The target is a DUF2799 domain-containing protein from Dickeya, a genus of plant-pathogenic bacteria. The binder is a minibinder of 68 residues. Both the structures and the outcomes below are computed, and none of them has been measured.

Target sequence: MTKVMVLTALILSLTGCQTAPDITCNNDGNRFWYEAGYNDATSGAIVKDNETLSEWSGRPEIDRHAYLAGYRAGQMELCHTDTLANWGSSGKPFPSGCDSVQDTEKLRKIWQSAIDQTHISAKS
Starting binder sequence: QELSEELQDFKFYAQQHVANLPDDVDDEAIRQLLYRIAREYPGFDEMREEFEEIIREIIRRFRERRAQ

A model of the two together, with the target as the first chain:
């Protein structure tokens, strides 16, 4: 049984953000990046690259994983028929985060119909 | 943990950007953009072929969506 495989034992220490992303995933820095991603997605903004995140935050190091986890969570919250109908009724452009979801064609039709209604209403 | 986490993060990030591109952007422009992003990841040199495969798949999906 003389198996001295030390390298197999060290890879088990990364358990953490397996469930829904929340503040228990990491330290305060993790929450900061998560919220940044969530706010970008729910405001309809395009995902930021590392350079933009660095300039925006003033921080030298980026937690891209936490940022993307937040972005994905906001995307899952925003990209629904009810939400996009309201979005379109407000006259807002189709959210950038909803272009990449599986149902994007269906959602765009819902949003477009709501936009068209604002076109009729704006006539007054 | 695994190198696949970095590949998964890259794939998700790249999909968001490409989904927002105009329909008339050519494949070479997309390739150059995604390569620039991919080179920022630690371990890129060691996983270059994996990143390139993801880039090819994303471009293929983009063309497929536009053809609909």
């Amino acid at each position: 049984m003389t198996k001295v495989m030390v390298l197999t034992a060290l890879i088990l220490s990364l358990t953490g953000c397996q469930t829904a992303p929340d503040i228990t995933c990491n330290n305060d820095g993790n929450r900061f990046w998560y919220e940044a991603g969530y706010n970008d997605a729910t405001s309809g903004a395009i995902v930021k690259d590392n350079e933009t995140l660095s300039e925006w935050s003033g921080r030298p190091e980026i937690d891209r994983h936490a940022y993307l986890a937040g972005y994905r969570a906001g995307q899952m919250e925003l990209c629904h028929t009810d939400t996009l109908a309201n979005w379109g009724s407000s006259g807002k452009p189709f959210p950038s985060g909803c272009d990449s979801v599986q149902d994007t064609e269906k959602l765009r039709k819902i949003w477009q119909s709501a936009i068209d209604q604002t076109h009729i209403s704006a006539k007054s | 943990q695994e190198l696949s986490e970095e590949l998964q993060d890259f794939k998700f990030y790249a999909q968001q950007h490409v989904a927002n591109l105009p329909d008339d952007v050519d494949d070479e422009a997309i390739r150059q953009l995604l390569y620039r992003i991919a080179r920022e990841y630690p371990g890129f040199d060691e996983m270059r072929e994996e990143f390139e495969e993801i880039i090819r798949e994303i471009i293929r999906r983009f063309r497929e969506r536009r053809a609909q």

In its predicted pose, the starting design lays its first helix along a target surface made of two helical stretches and the loop I46 to D49. Near the start of that helix, binder E5 and D9 both hydrogen-bond to target H65. Further along, F12 rests on L68, Y71 and R72, while Y13 covers V47, D49, R64 and L68. Q16 touches V47 and Y71 and hydrogen-bonds to Q75 and S100. H17 sits against V47, and A19 against D99 and S100. N20, in the loop after the helix, contacts I46 and S96 and hydrogen-bonds to both the side chain and the backbone of S96. The second helix adds E40, which forms a salt bridge with target R64, and next to it Y41 also leans on R64.

Each step below changes one or two binder residues and is compared with the current lead, the best design up to that point.

Step 1: positions 5 and 9

The swaps are E to T at position 5 and D to T at position 9, both on the first helix. The pair underperforms the current lead in silico by a wide margin, so the lead stays as it was. E5 and D9 both hydrogen-bond to target H65, and D9 also touches L68. With threonine at both positions, the model no longer places either residue with confidence. A likely reason is the loss of two negative charges beside a histidine, though the pair does not show which swap matters more.

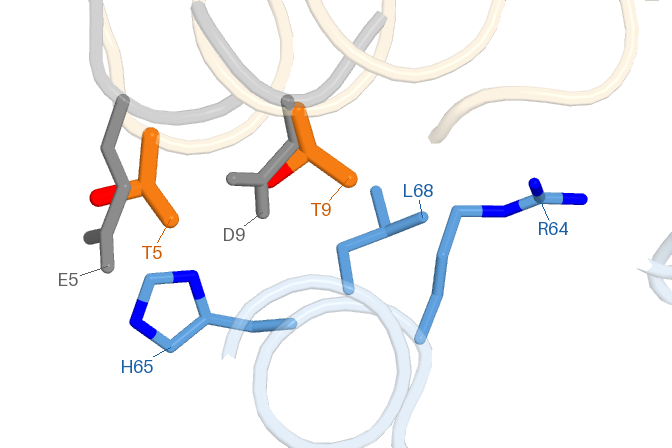
Close-up of D to T at position 9 and E to T at position 5, near target R64, H65 and L68, with the old side chains in gray, the new ones in orange and the target's residues in blue. Only one of the repeated predictions is pictured each time, with dashes for its possible hydrogen bonds; the discussion ignores those that don't recur across predictions.

Step 2: positions 1 and 2

The swaps are Q to N at position 1 and E to Q at position 2, in the loose start of the chain. Predicted binding is essentially unchanged, and the current lead is kept. Neither original residue holds a steady contact with the target, and neither replacement gains one. The second swap even removes a negative charge without visible effect, which fits a stretch that lies away from the interface.

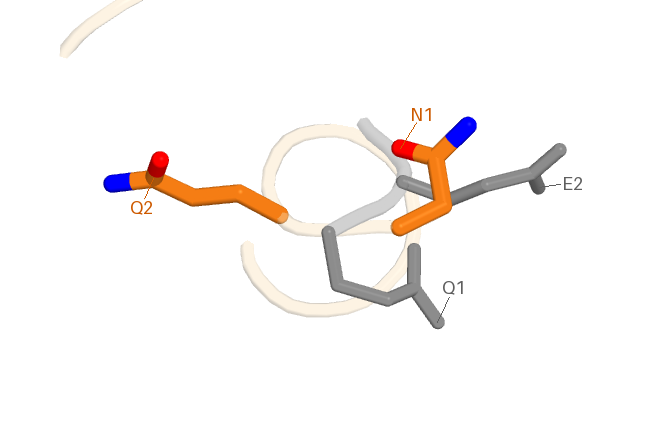
Close-up of Q to N at position 1 and E to Q at position 2, with no target residue close enough to be drawn.

Step 3: positions 12 and 17

The swaps are F to L at position 12 and H to Q at position 17. Together they are predicted to impair binding, so neither is carried forward. F12 lies on target L68, Y71 and R72, and H17 touches V47. Neither new side chain is placed confidently. Leucine is still hydrophobic but lacks the flat aromatic ring, which may suit this mixed patch of greasy, aromatic and charged residues less well. The share owed to glutamine at 17 cannot be separated out.

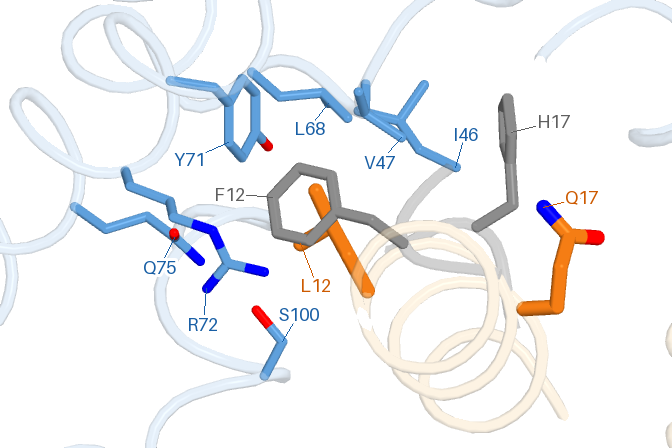
Close-up of F to L at position 12 and H to Q at position 17, near target I46, V47, L68, Y71, R72, Q75 and S100.

Step 4: positions 16 and 20

The swaps are Q to H at position 16 and N to T at position 20. This version is predicted to bind far worse, and the current lead stands. Q16 contacts V47 and Y71 and hydrogen-bonds to Q75 and S100, while N20 touches I46 and S96 and hydrogen-bonds to S96. All of those contacts lose their confident placement. Both originals carry an amide, a group that can donate and accept hydrogen bonds at once; neither histidine nor threonine has one, which may be why they serve this polar edge poorly.

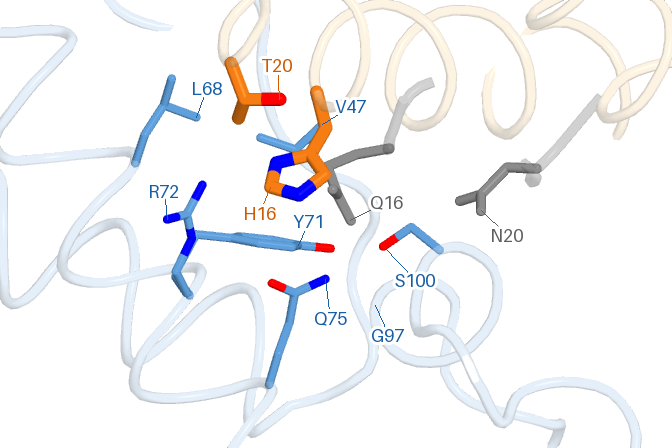
Close-up of Q to H at position 16 and N to T at position 20, near target V47, L68, Y71, R72, Q75, G97 and S100.

Step 5: positions 9 and 16

The swaps are D to E at position 9 and Q to R at position 16. Predicted binding is strongly reduced, and the current lead is unchanged. D9 bonds to H65 and touches L68; glutamate keeps the negative charge but is longer. Q16 is the neutral residue that bonds to Q75 and S100, and arginine there is both longer and positively charged. The model is unsure where either new side chain goes. The extra length at both positions may disturb a close fit, but the two effects cannot be told apart.

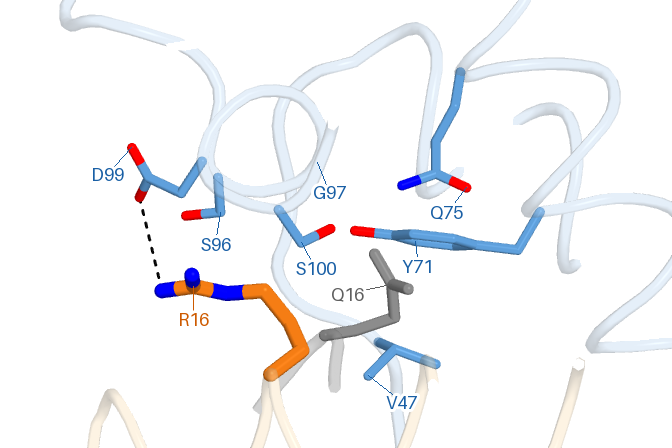
Close-up of Q to R at position 16, near target V47, Y71, Q75, S96, G97, D99 and S100.

Step 6: positions 17 and 40

The swaps are H to G at position 17, on the first helix, and E to Q at position 40, on the second. The double change underperforms heavily in silico and is dropped. H17 touches V47, a contact glycine cannot make with a side chain it does not have. E40 forms the salt bridge with target R64, and glutamine, being uncharged, cannot replace it. Either loss could contribute to the drop, and neither new residue has a confident position.

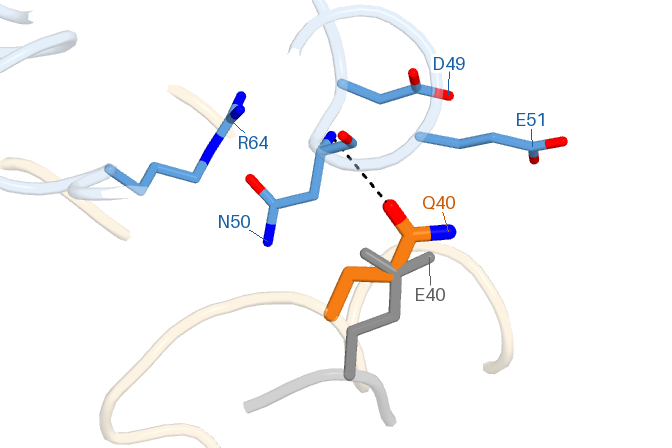
Close-up of E to Q at position 40, near target D49, N50, E51 and R64.

Step 7: positions 5 and 19

The swaps are E to W at position 5 and A to R at position 19. The result is predicted to bind far worse than the current lead, which remains in place. E5 hydrogen-bonds to H65, and A19 is a small residue resting on D99 and S100. Neither tryptophan nor arginine settles into a confident position. Both newcomers are much larger than what they replace, so crowding is a plausible cause, but the pair leaves open which one does the harm.

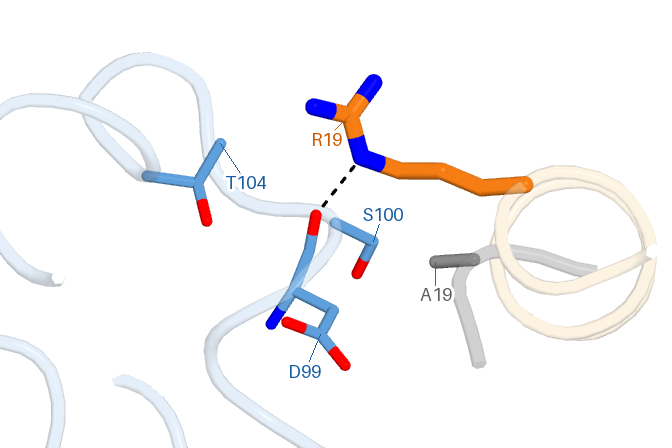
Close-up of A to R at position 19, near target D99, S100 and T104.

Step 8: position 17

The single swap is H to R at position 17. It is predicted to improve binding by a large margin, and the design carrying R17 becomes the current lead. The listed contact hardly changes, since arginine touches V47 just as histidine did. Elsewhere there are losses: E5 no longer reaches H65, and D9 no longer touches L68. The contacts alone therefore do not account for the gain. One possibility is that a full positive charge suits this area, where target D49 lies close by.

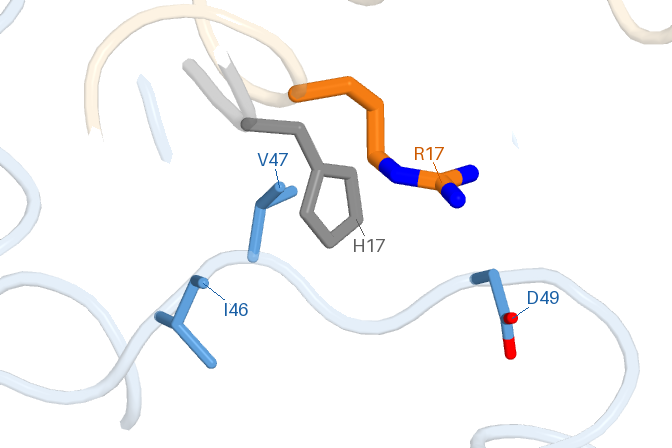
Close-up of H to R at position 17, near target I46, V47 and D49.

Step 9: positions 19 and 40

The swaps are A to Q at position 19 and E to D at position 40. Predicted binding falls sharply, so the lead with R17 is kept. Glutamine still rests on D99 and S100, as alanine did. Aspartate keeps the negative charge of E40 but is shorter, and it only grazes R64, so the salt bridge is gone. N20 also loses a hydrogen bond to D99. The shorter reach at 40 is a reasonable suspect, though the bulkier residue at 19 cannot be cleared.

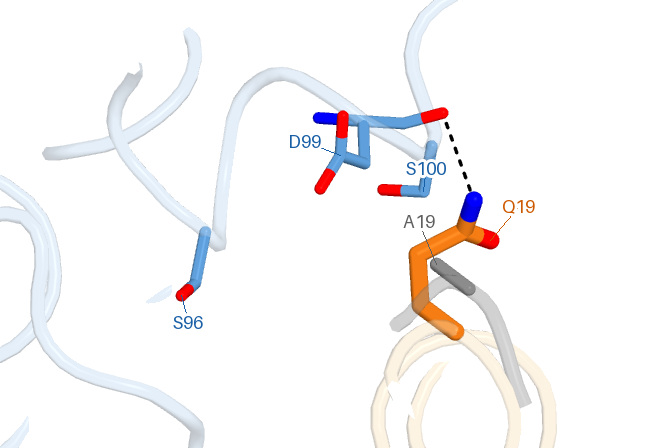
Close-up of A to Q at position 19, near target S96, D99 and S100.

Step 10: positions 43 and 51

The swaps are G to N at position 43, in the loop before the third helix, and F to Y at position 51, on that helix. The pair outperforms the current lead in silico, and both swaps are carried forward. Neither position holds a steady contact with the target before or after the change. The only listed difference is a loss, as N20 no longer touches I46. The contacts do not explain this gain, and the credit belongs to the pair.

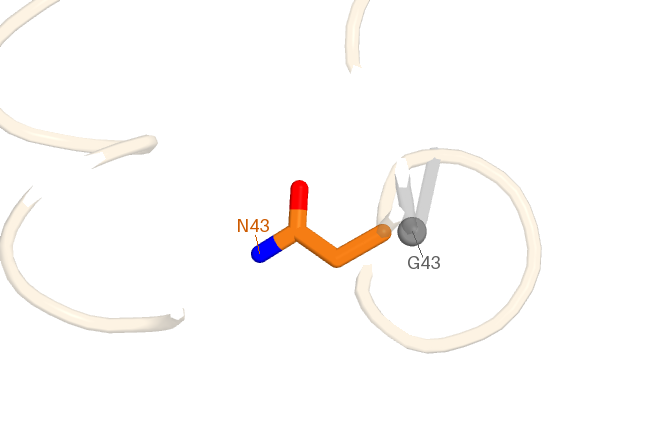
Close-up of G to N at position 43, with no target residue close enough to be drawn.

Step 11: positions 12 and 45

The swaps are F to Y at position 12 and D to E at position 45. This design is predicted to bind better, and it becomes the current lead with both swaps. In the previous lead, F12 lies on L68, R72 and Q75. Tyrosine still covers L68 and R72, and it adds hydrogen bonds to Q75 and to the backbone of R72. N20 also regains its contact with I46. Position 45 has no steady target contact either way. The added hydroxyl group, which lets an aromatic ring also form polar bonds, is a plausible source of the gain.

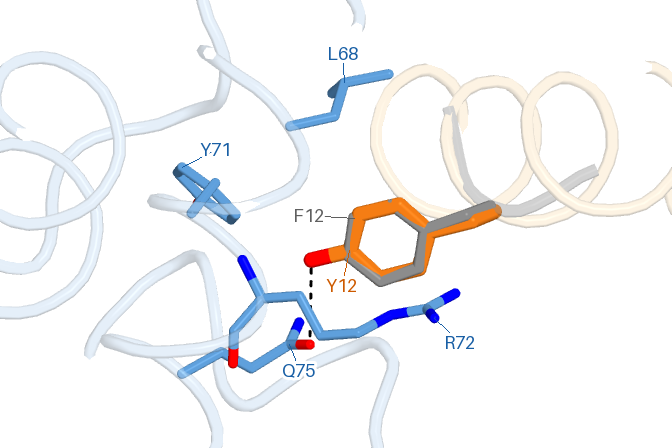
Close-up of F to Y at position 12, near target L68, Y71, R72 and Q75.

Step 12: position 15

The single swap is Q to A at position 15, on the first helix. It is predicted to impair binding severely, and the current lead stays. On contacts alone this is surprising: Q15 only grazes S100, whereas alanine sits more firmly against both D99 and S100. The listed contacts do not explain the drop. They show only that more touching at this spot does not bring better predicted binding.

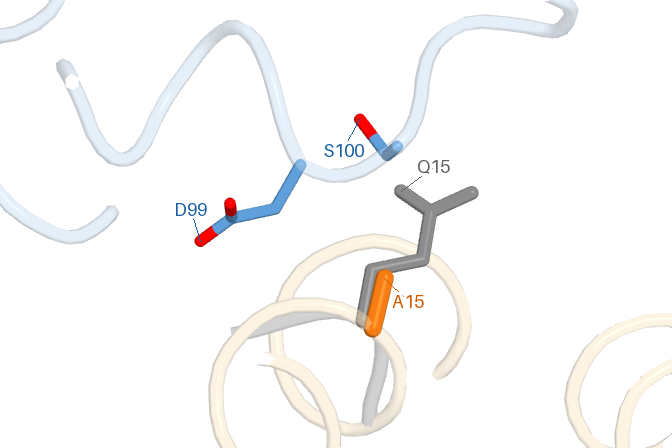
Close-up of Q to A at position 15, near target D99 and S100.

Step 13: position 17

The single swap is R to Y at position 17. The tyrosine version is predicted to bind much worse, so R17 is retained. Both side chains rest on V47, so that contact is not what separates them. N20 loses its hydrogen bond to D99. Tyrosine has no positive charge, and the loss of that charge is the simplest reading of the drop.

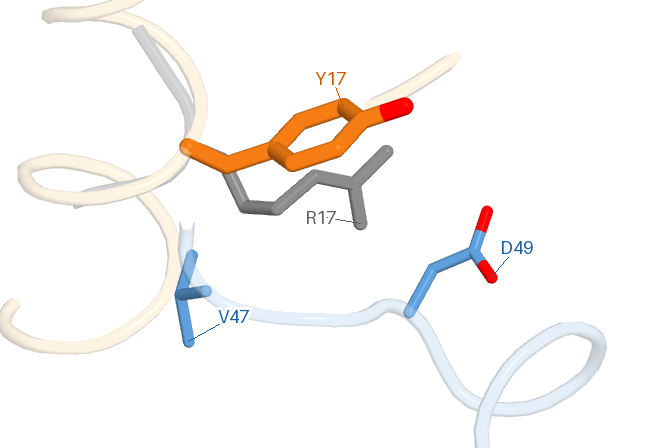
Close-up of R to Y at position 17, near target V47 and D49.

Step 14: positions 13 and 40

The swaps are Y to W at position 13 and E to W at position 40. Together they underperform by a wide margin in silico, and the current lead is unchanged. Y13 covers V47, R64 and L68, while E40 hydrogen-bonds to N50 and forms the salt bridge with R64. Neither tryptophan is confidently placed. At position 40, tryptophan has no negative charge to offer R64, which probably hurts; what the larger ring does at position 13 cannot be isolated.

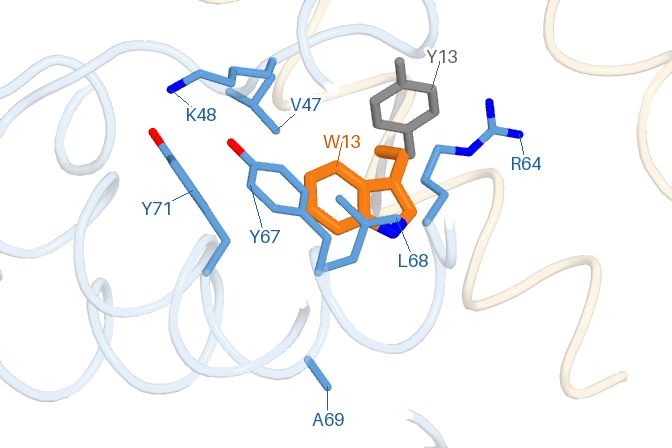
Close-up of Y to W at position 13, near target V47, K48, R64, Y67, L68, A69 and Y71.

Step 15: positions 12 and 41

The swaps are Y to F at position 12 and Y to L at position 41. Predicted binding is reduced, and neither swap is kept. Phenylalanine spreads over L68, Y71, R72 and Q75 but gives up the hydrogen bonds to Q75 and the R72 backbone. Leucine at 41 loses a faint contact with R64. E5 and D9 gain contacts with H65, and D9 also gains L68, yet E40 loses its salt bridge with R64. Losing tyrosine's hydroxyl may weigh more than the added greasy contact, though position 41 could share the blame.

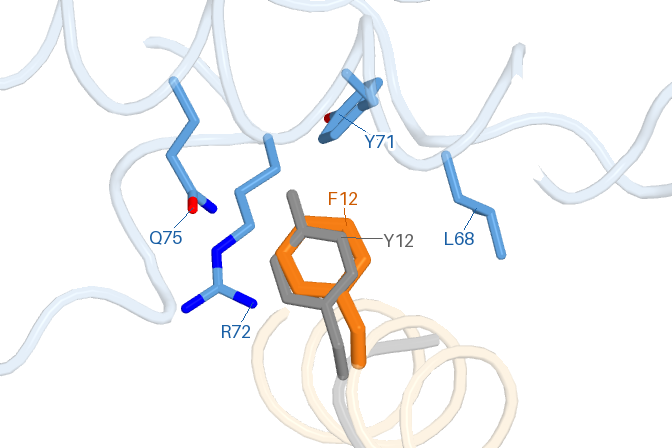
Close-up of Y to F at position 12, near target L68, Y71, R72 and Q75.

Step 16: positions 13 and 40

The swaps are Y to N at position 13 and E to Y at position 40. The pair is predicted to bind far worse, and the current lead holds. Y13 lies across V47, R64 and L68, and E40 bonds to N50 and R64. Asparagine is small and polar, so it offers little to the hydrophobic V47 and L68, and tyrosine at 40 lacks the charge for a salt bridge. Neither is placed with confidence, and their effects stay entangled.

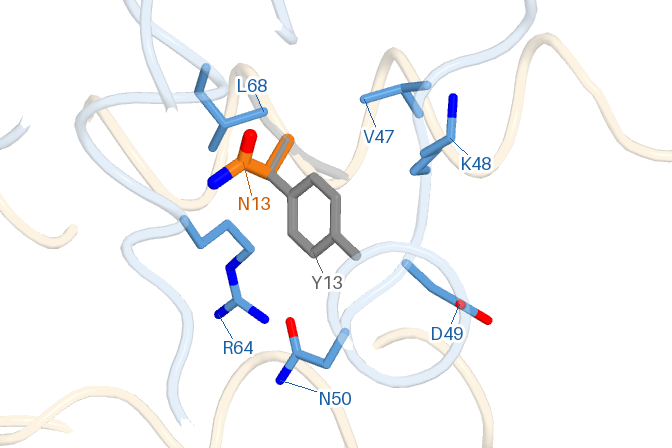
Close-up of Y to N at position 13, near target V47, K48, D49, N50, R64 and L68.

The final design

The best design is the lead from step 11. It differs from the start by five swaps: F to Y at 12, H to R at 17, G to N at 43, D to E at 45 and F to Y at 51. It is predicted to bind far better than the starting design, with a confidently modelled interface.

Final binder sequence: QELSEELQDFKYYAQQRVANLPDDVDDEAIRQLLYRIAREYPNFEEMREEYEEIIREIIRRFRERRAQ

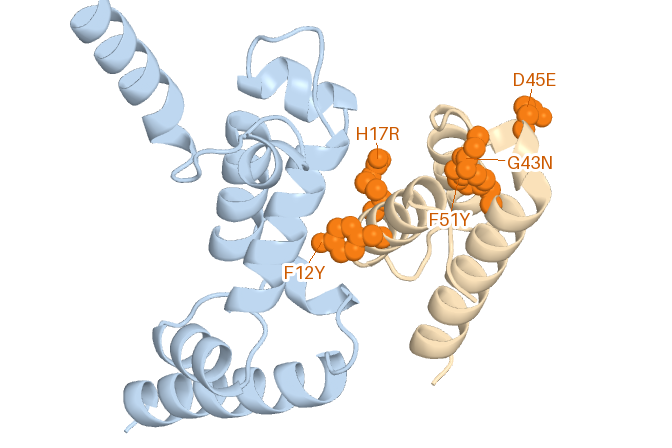
The whole final complex, with the target in pale blue, the binder in pale orange and the side chains that differ from the start as orange spheres.

What this target wants from a binder

The predictions favor a first helix that carries most of the interface. Position 17 gives the clearest lesson, because two swaps there were tried alone: arginine is favored over both histidine and tyrosine, although all three touch V47. Position 12 favors an aromatic ring with a hydroxyl, which can cover L68 and R72 and hydrogen-bond to Q75, but every test there came with a second swap.

At position 15, glutamine is favored over alanine for reasons the contacts do not show. Position 16 appears to want a neutral amide side chain for Q75 and S100, and position 20 an asparagine facing I46, S96 and D99. Position 19 seems to want something small against D99 and S100, and position 13 a tyrosine over V47, R64 and L68. Position 9 does best with aspartate near H65. These five rest on paired swaps, so they remain tentative.

On the second helix, glutamate at position 40 is favored for R64 and N50. Every replacement tried there did much worse, whether shorter, uncharged or aromatic, but always alongside another change.

The predictions advise against removing the charge at 40, adding bulk at 19 or trading the arginine at 17 for an uncharged residue. Contact counting is also a poor guide here: some swaps that kept or added contacts did worse, and the pair at 43 and 51 helped without touching the target.